The target was a DUF3828 domain-containing protein from Alphaproteobacteria.

Target sequence: MRIHALIITLAAAALAACSPPSTQKTEPPAEAGANRAIPDPAAVVSALYAPYIVADAQAPALADAAPWSAQMQADIAAMHTRTGDGDGPSLDFDPIIDAQDFQLSNILATTDAVVEGSHAVVRAQFNNIGEPQVVVYDLVWEDGRWKVDNIRTDEWDMRTIVTTPS

Starting minibinder: MIEELLEEAEELLEEYPDFNDEIVELFFEKIEDYMELIEENEEDGEGSPEYIEELYEKLENALRMFIEYLRYLEELEEAEQ

Every structure here was predicted by computer, and every outcome was calculated from the modelled interface rather than measured.

## M35Q

We began with the starting design as our template and the mutation M35Q, in the binder's second helix. The methionine had no consistent contact with the target. Predicted affinity decreased sharply, and the mutant could not be reliably placed. Perhaps methionine supported the binder's own packing in a way that polar glutamine could not.

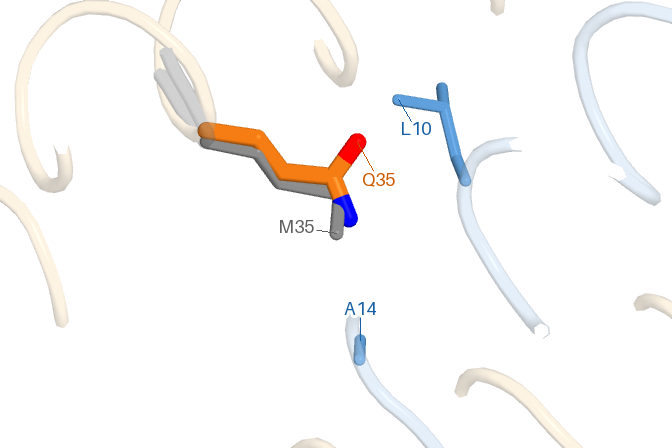
M35Q, with the old side chain in gray, the new one in orange, and target L10 and A14 in blue. Only one of the repeated predictions is pictured each time, with dashes for its possible hydrogen bonds; the discussion ignores those that don't recur across predictions.

## R71P

Next came R71P, at a third-helix arginine that did not engage the target. Predicted affinity decreased, and no dependable binding mode emerged. The positive charge may have steadied this very acidic binder, and proline also tends to disrupt helices.

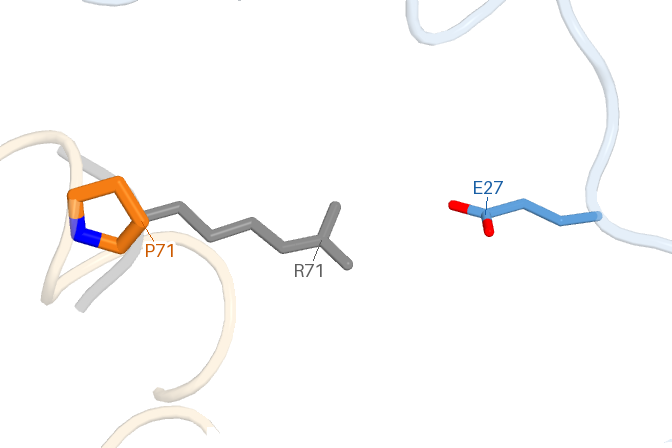
R71P, shown with target E27.

## M1E

M1E put a negative charge on the binder's first residue, which had no regular partner on the target. The result was a decrease in predicted affinity. The binder's placement became uncertain, and the contacts offered no explanation.

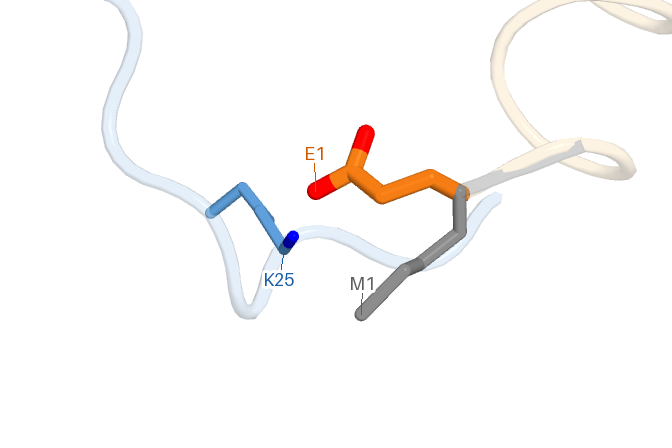
M1E, shown with target K25.

## M1L and E25D

This mutant paired M1L with E25D, which shortened an acidic side chain in the second helix. Neither original residue held a lasting target contact. Together they lowered predicted affinity and left the complex poorly defined. Aspartate suits helices less well than glutamate, but we could not assign the loss to either mutation.

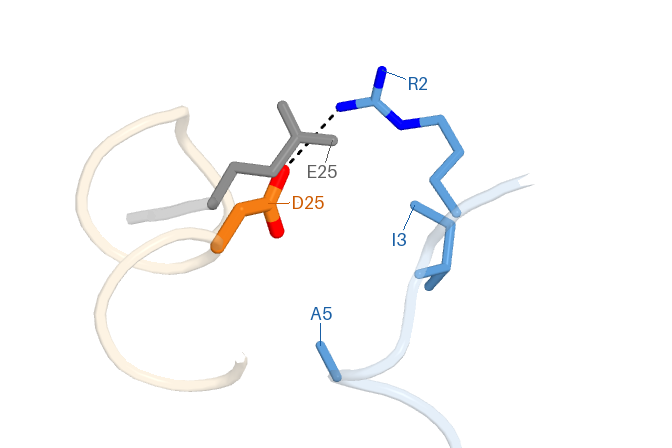
E25D, shown with target R2, I3 and A5.

## L26Y

With L26Y we came to a second-helix leucine that rested against target A50, P51 and V54. Predicted affinity fell steeply. No convincing bound arrangement remained, which suggested that this small nonpolar patch accommodated leucine better than a bulky ring bearing a hydroxyl.

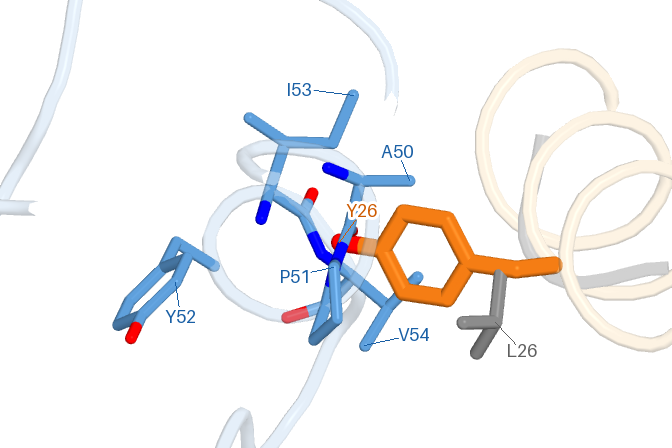
L26Y, shown with the target stretch from A50 to V54.

## E4L

In the first helix, E4L replaced a glutamate that had no persistent target contact with a hydrophobic residue. This decreased predicted affinity, and the binder had no clear position on the target. No lost contact of the glutamate could account for that.

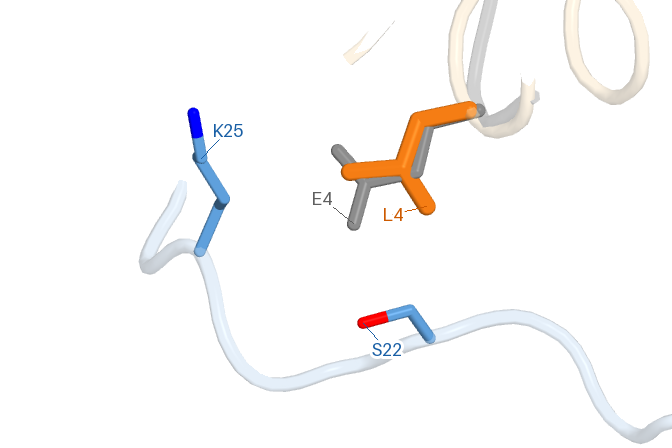
E4L, shown with target S22 and K25.

## R71Y

We returned to binder R71, outside the contact surface, with R71Y. Predicted affinity went down, again without a trustworthy placement. Since proline and tyrosine both did worse, losing the arginine itself may have mattered, perhaps because it paired with nearby binder glutamates.

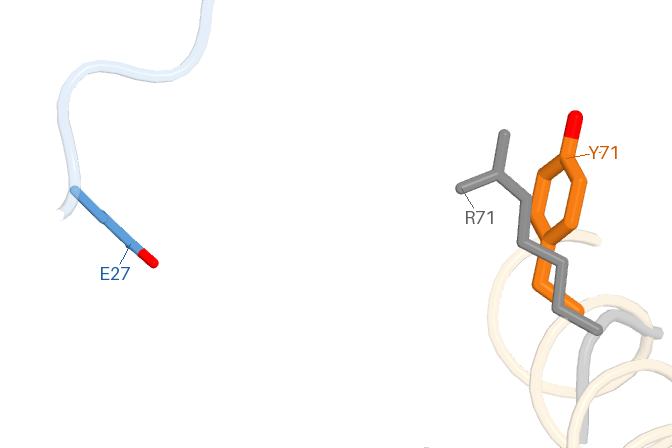
R71Y, shown with target E27.

## L6W

L6W enlarged a first-helix leucine that had no stable hold on the target. Predicted affinity was essentially unchanged, so the template stayed. The tryptophan found no partner either, but the binder shifted. Its F27 reached target A47 and its L76 reached target W141, while its L26 left target V54 and its K30 lost both packing and a hydrogen bond to target I53. The gains and losses plausibly cancelled.

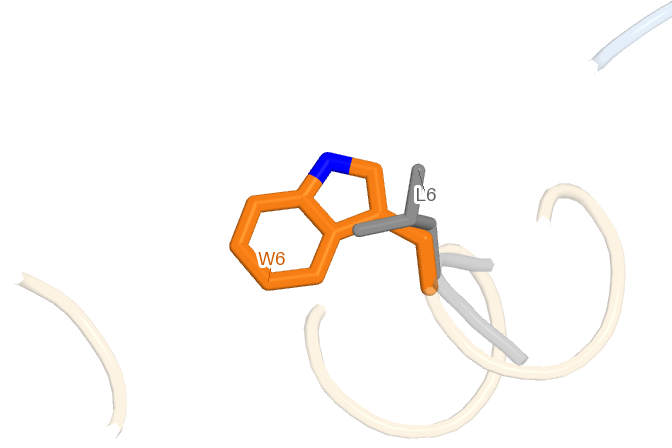
L6W, with no target residue near enough to be drawn.

## E68D and L76F

E68D and L76F both lay in the third helix. Binder E68 touched target A43 and hydrogen-bonded to target S46, but sat near the like charge of target D40. Binder L76 leaned on target P39 and R145.

Predicted affinity held about level, and neither mutation was kept. D68 preserved the contacts with A43 and S46, along with the negative charge, while F76 only grazed target P67 and R145. Elsewhere, the binder gained packing at target V54 and L6 and lost some at A47, A50 and P39, apparently an even trade.

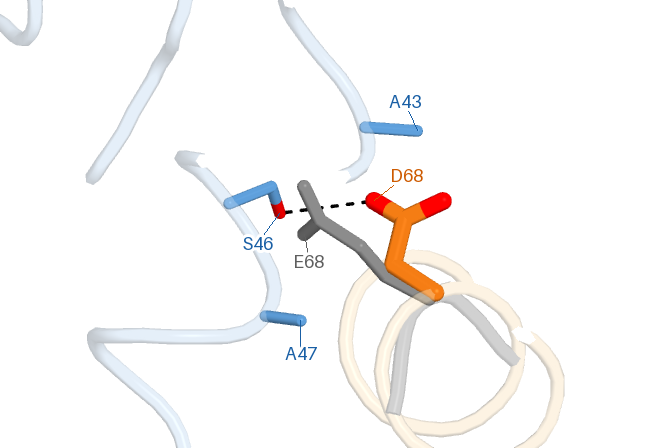
E68D, shown with target A43, S46 and A47.

## D33W

D33W placed a large aromatic group in the second helix, where aspartate had just brushed target A55. A large decrease in predicted affinity followed. The complex could no longer be modelled with confidence, possibly because this edge of the interface suited a small polar residue.

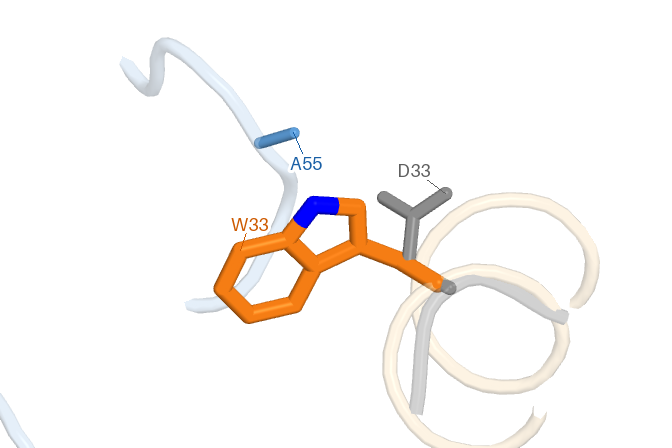
D33W, shown with target A55.

## L13I

L13I swapped a first-helix leucine, which lacked any steady target partner, for its isomer. Predicted affinity decreased. The isoleucine skimmed target L6, and the binder moved, bringing its A79 onto target P39. Meanwhile, binder N61 lost its packing against target N106 and its hydrogen bond to the backbone of target I107, which may have outweighed the gain.

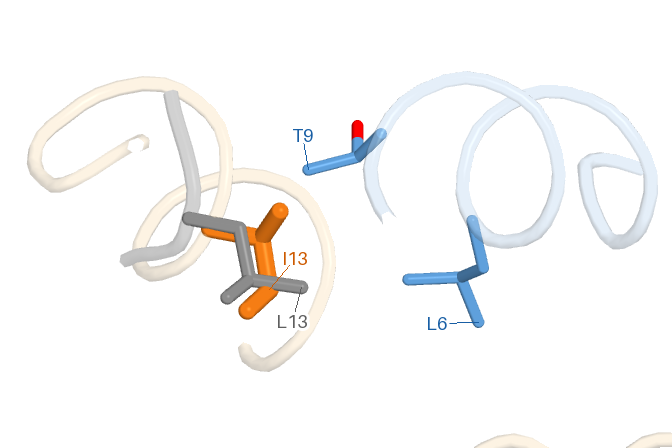
L13I, shown with target L6 and T9.

## Y72V and E75A

Y72V and E75A trimmed two third-helix side chains. Binder Y72 lay across target P39, A43 and V44, while binder E75 touched P39 and hydrogen-bonded to the backbone of target D40. Predicted affinity dropped greatly, leaving no credible binding mode. Valine probably could not cover the surface that the ring had, although the two mutations were not separated.

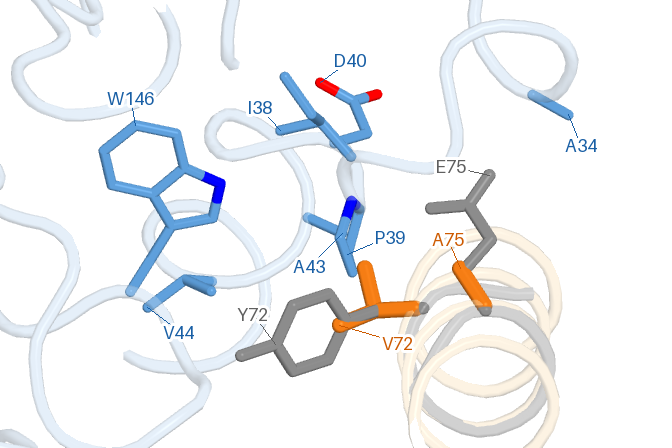
Y72V and E75A, shown with target residues including P39, D40, A43, V44 and W146.

## E3I and M35F

Here E3I in the first helix accompanied M35F in the second. Neither original residue consistently met the target. The pair decreased predicted affinity, and where the binder sat became unclear. This fitted the idea that methionine suited the binder's own packing at position 35, but E3I could equally have been responsible.

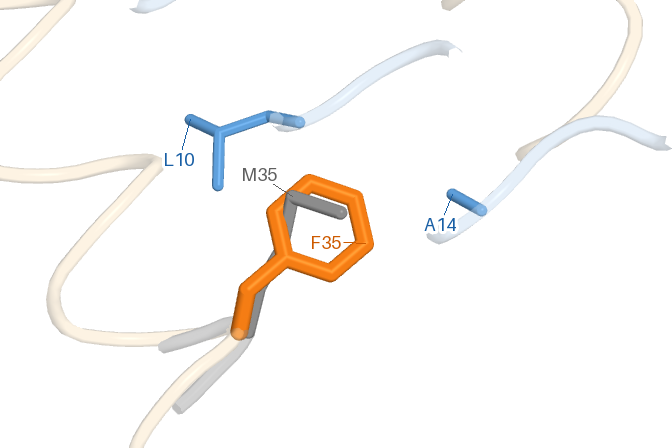
M35F, shown with target L10 and A14.

## E68Q

E68Q exchanged an acid for an amide of similar size. Recall that binder E68 contacted target A43 and S46 while lying close to target D40.

Predicted affinity increased, and this mutant became the template. Glutamine kept the packing against A43 and the hydrogen bond to S46, and a shift brought binder L76 against target W141. The likely benefit was relief of repulsion from D40. Aspartate, tried earlier alongside L76F, had kept the charge and brought no gain.

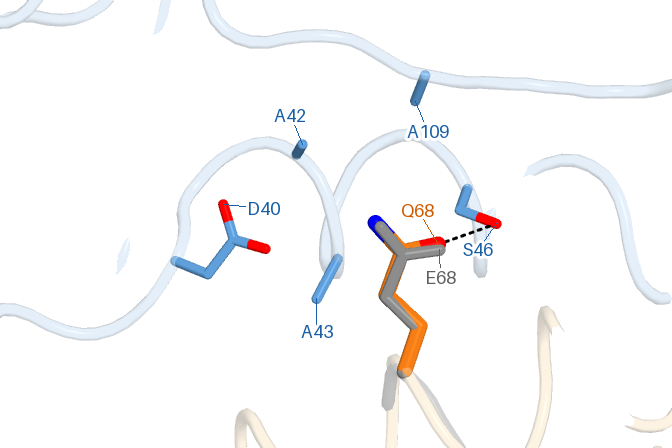
E68Q, shown with target residues including D40, A43 and S46.

## F28I and E75S

On this template came F28I and E75S. Binder F28, in the second helix, had no settled target contact, whereas binder E75 touched target P39 and hydrogen-bonded to the backbone of target D40.

Predicted affinity rose, and both mutations were carried forward. Binder I28 now met target I3, and S75 stayed against P39 without the hydrogen bond. As the binder shifted, its E10 also reached target I8. The added nonpolar contact may have helped, as may removing another acid near D40, but neither mutation was tested alone.

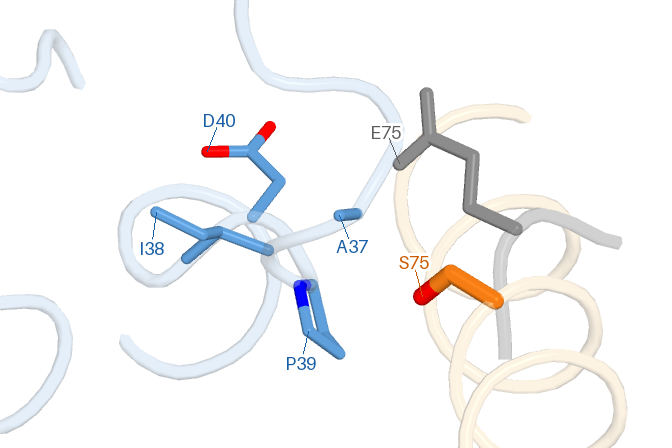
E75S, shown with target A37, I38, P39 and D40.

## K30A

K30A cut back a second-helix lysine that lay against target I53 and V54 and hydrogen-bonded to the I53 backbone.

The increase in predicted affinity was large, and the mutation joined the template. Alanine gave up the hydrogen bond but still touched both residues. The binder resettled with its L26 and E29 against target V54, although E29 approached the like charge of target D56 and binder E10 left target I8. A methyl group probably let the helix fit this hydrophobic patch more snugly than a long, charged side chain had.

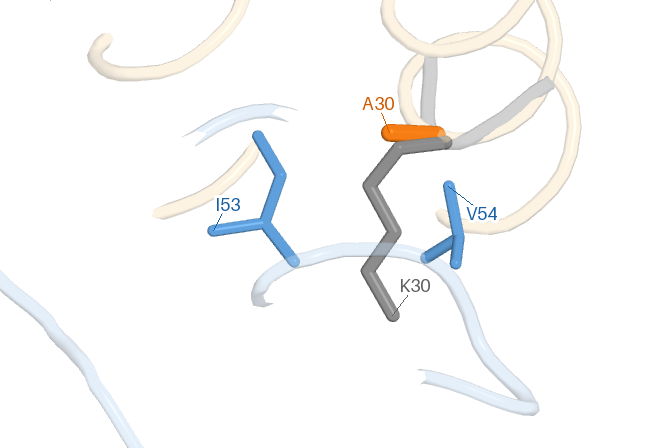
K30A, shown with target I53 and V54.

## What the predictions favored

The best design combined F28I, K30A, E68Q and E75S. Its interface was modelled with confidence, and its predicted affinity was far above that of the starting design.

Final sequence: MIEELLEEAEELLEEYPDFNDEIVELFIEAIEDYMELIEENEEDGEGSPEYIEELYEKLENALRMFIQYLRYLESLEEAEQ

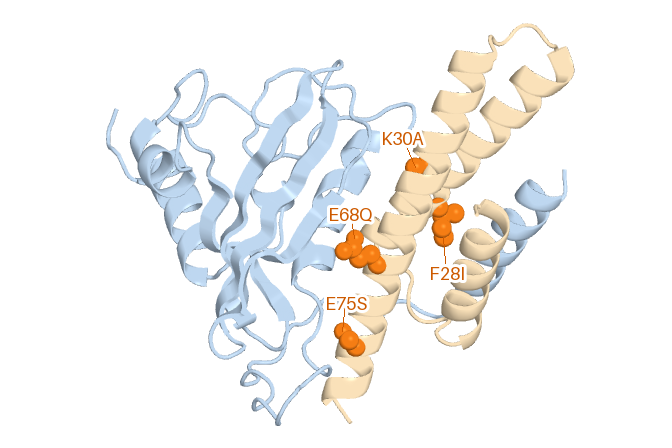
The whole final complex, with the target in pale blue, the binder in pale orange and the mutated side chains as orange spheres.

So what did this target want from a binder? The predictions favored a mostly nonpolar face built from the second and third helices. On the second, binder I23, L26, F27 and A30 covered target A47, A50, P51, I53 and V54, with leucine preferred to tyrosine at 26 and alanine to lysine at 30. On the third, aromatic Y72 spanned target P39, A43, V44 and W146, supported by the hydrophobic side chains of binder M65, Y69 and L76.

Polar groups completed the interface. Binder D33, Y34 and N61 hydrogen-bonded to the target backbone, and Q68 to target S46. Near target D40, the predictions favored neutral residues: glutamine at binder position 68 and, less certainly, serine at 75.

They argued against bulky rings at binder positions 26 and 33, shrinking Y72 and E75 together, and replacing M35 or R71, even though those two made no steady target contact. Overall, they favored close nonpolar packing with little negative charge facing target D40.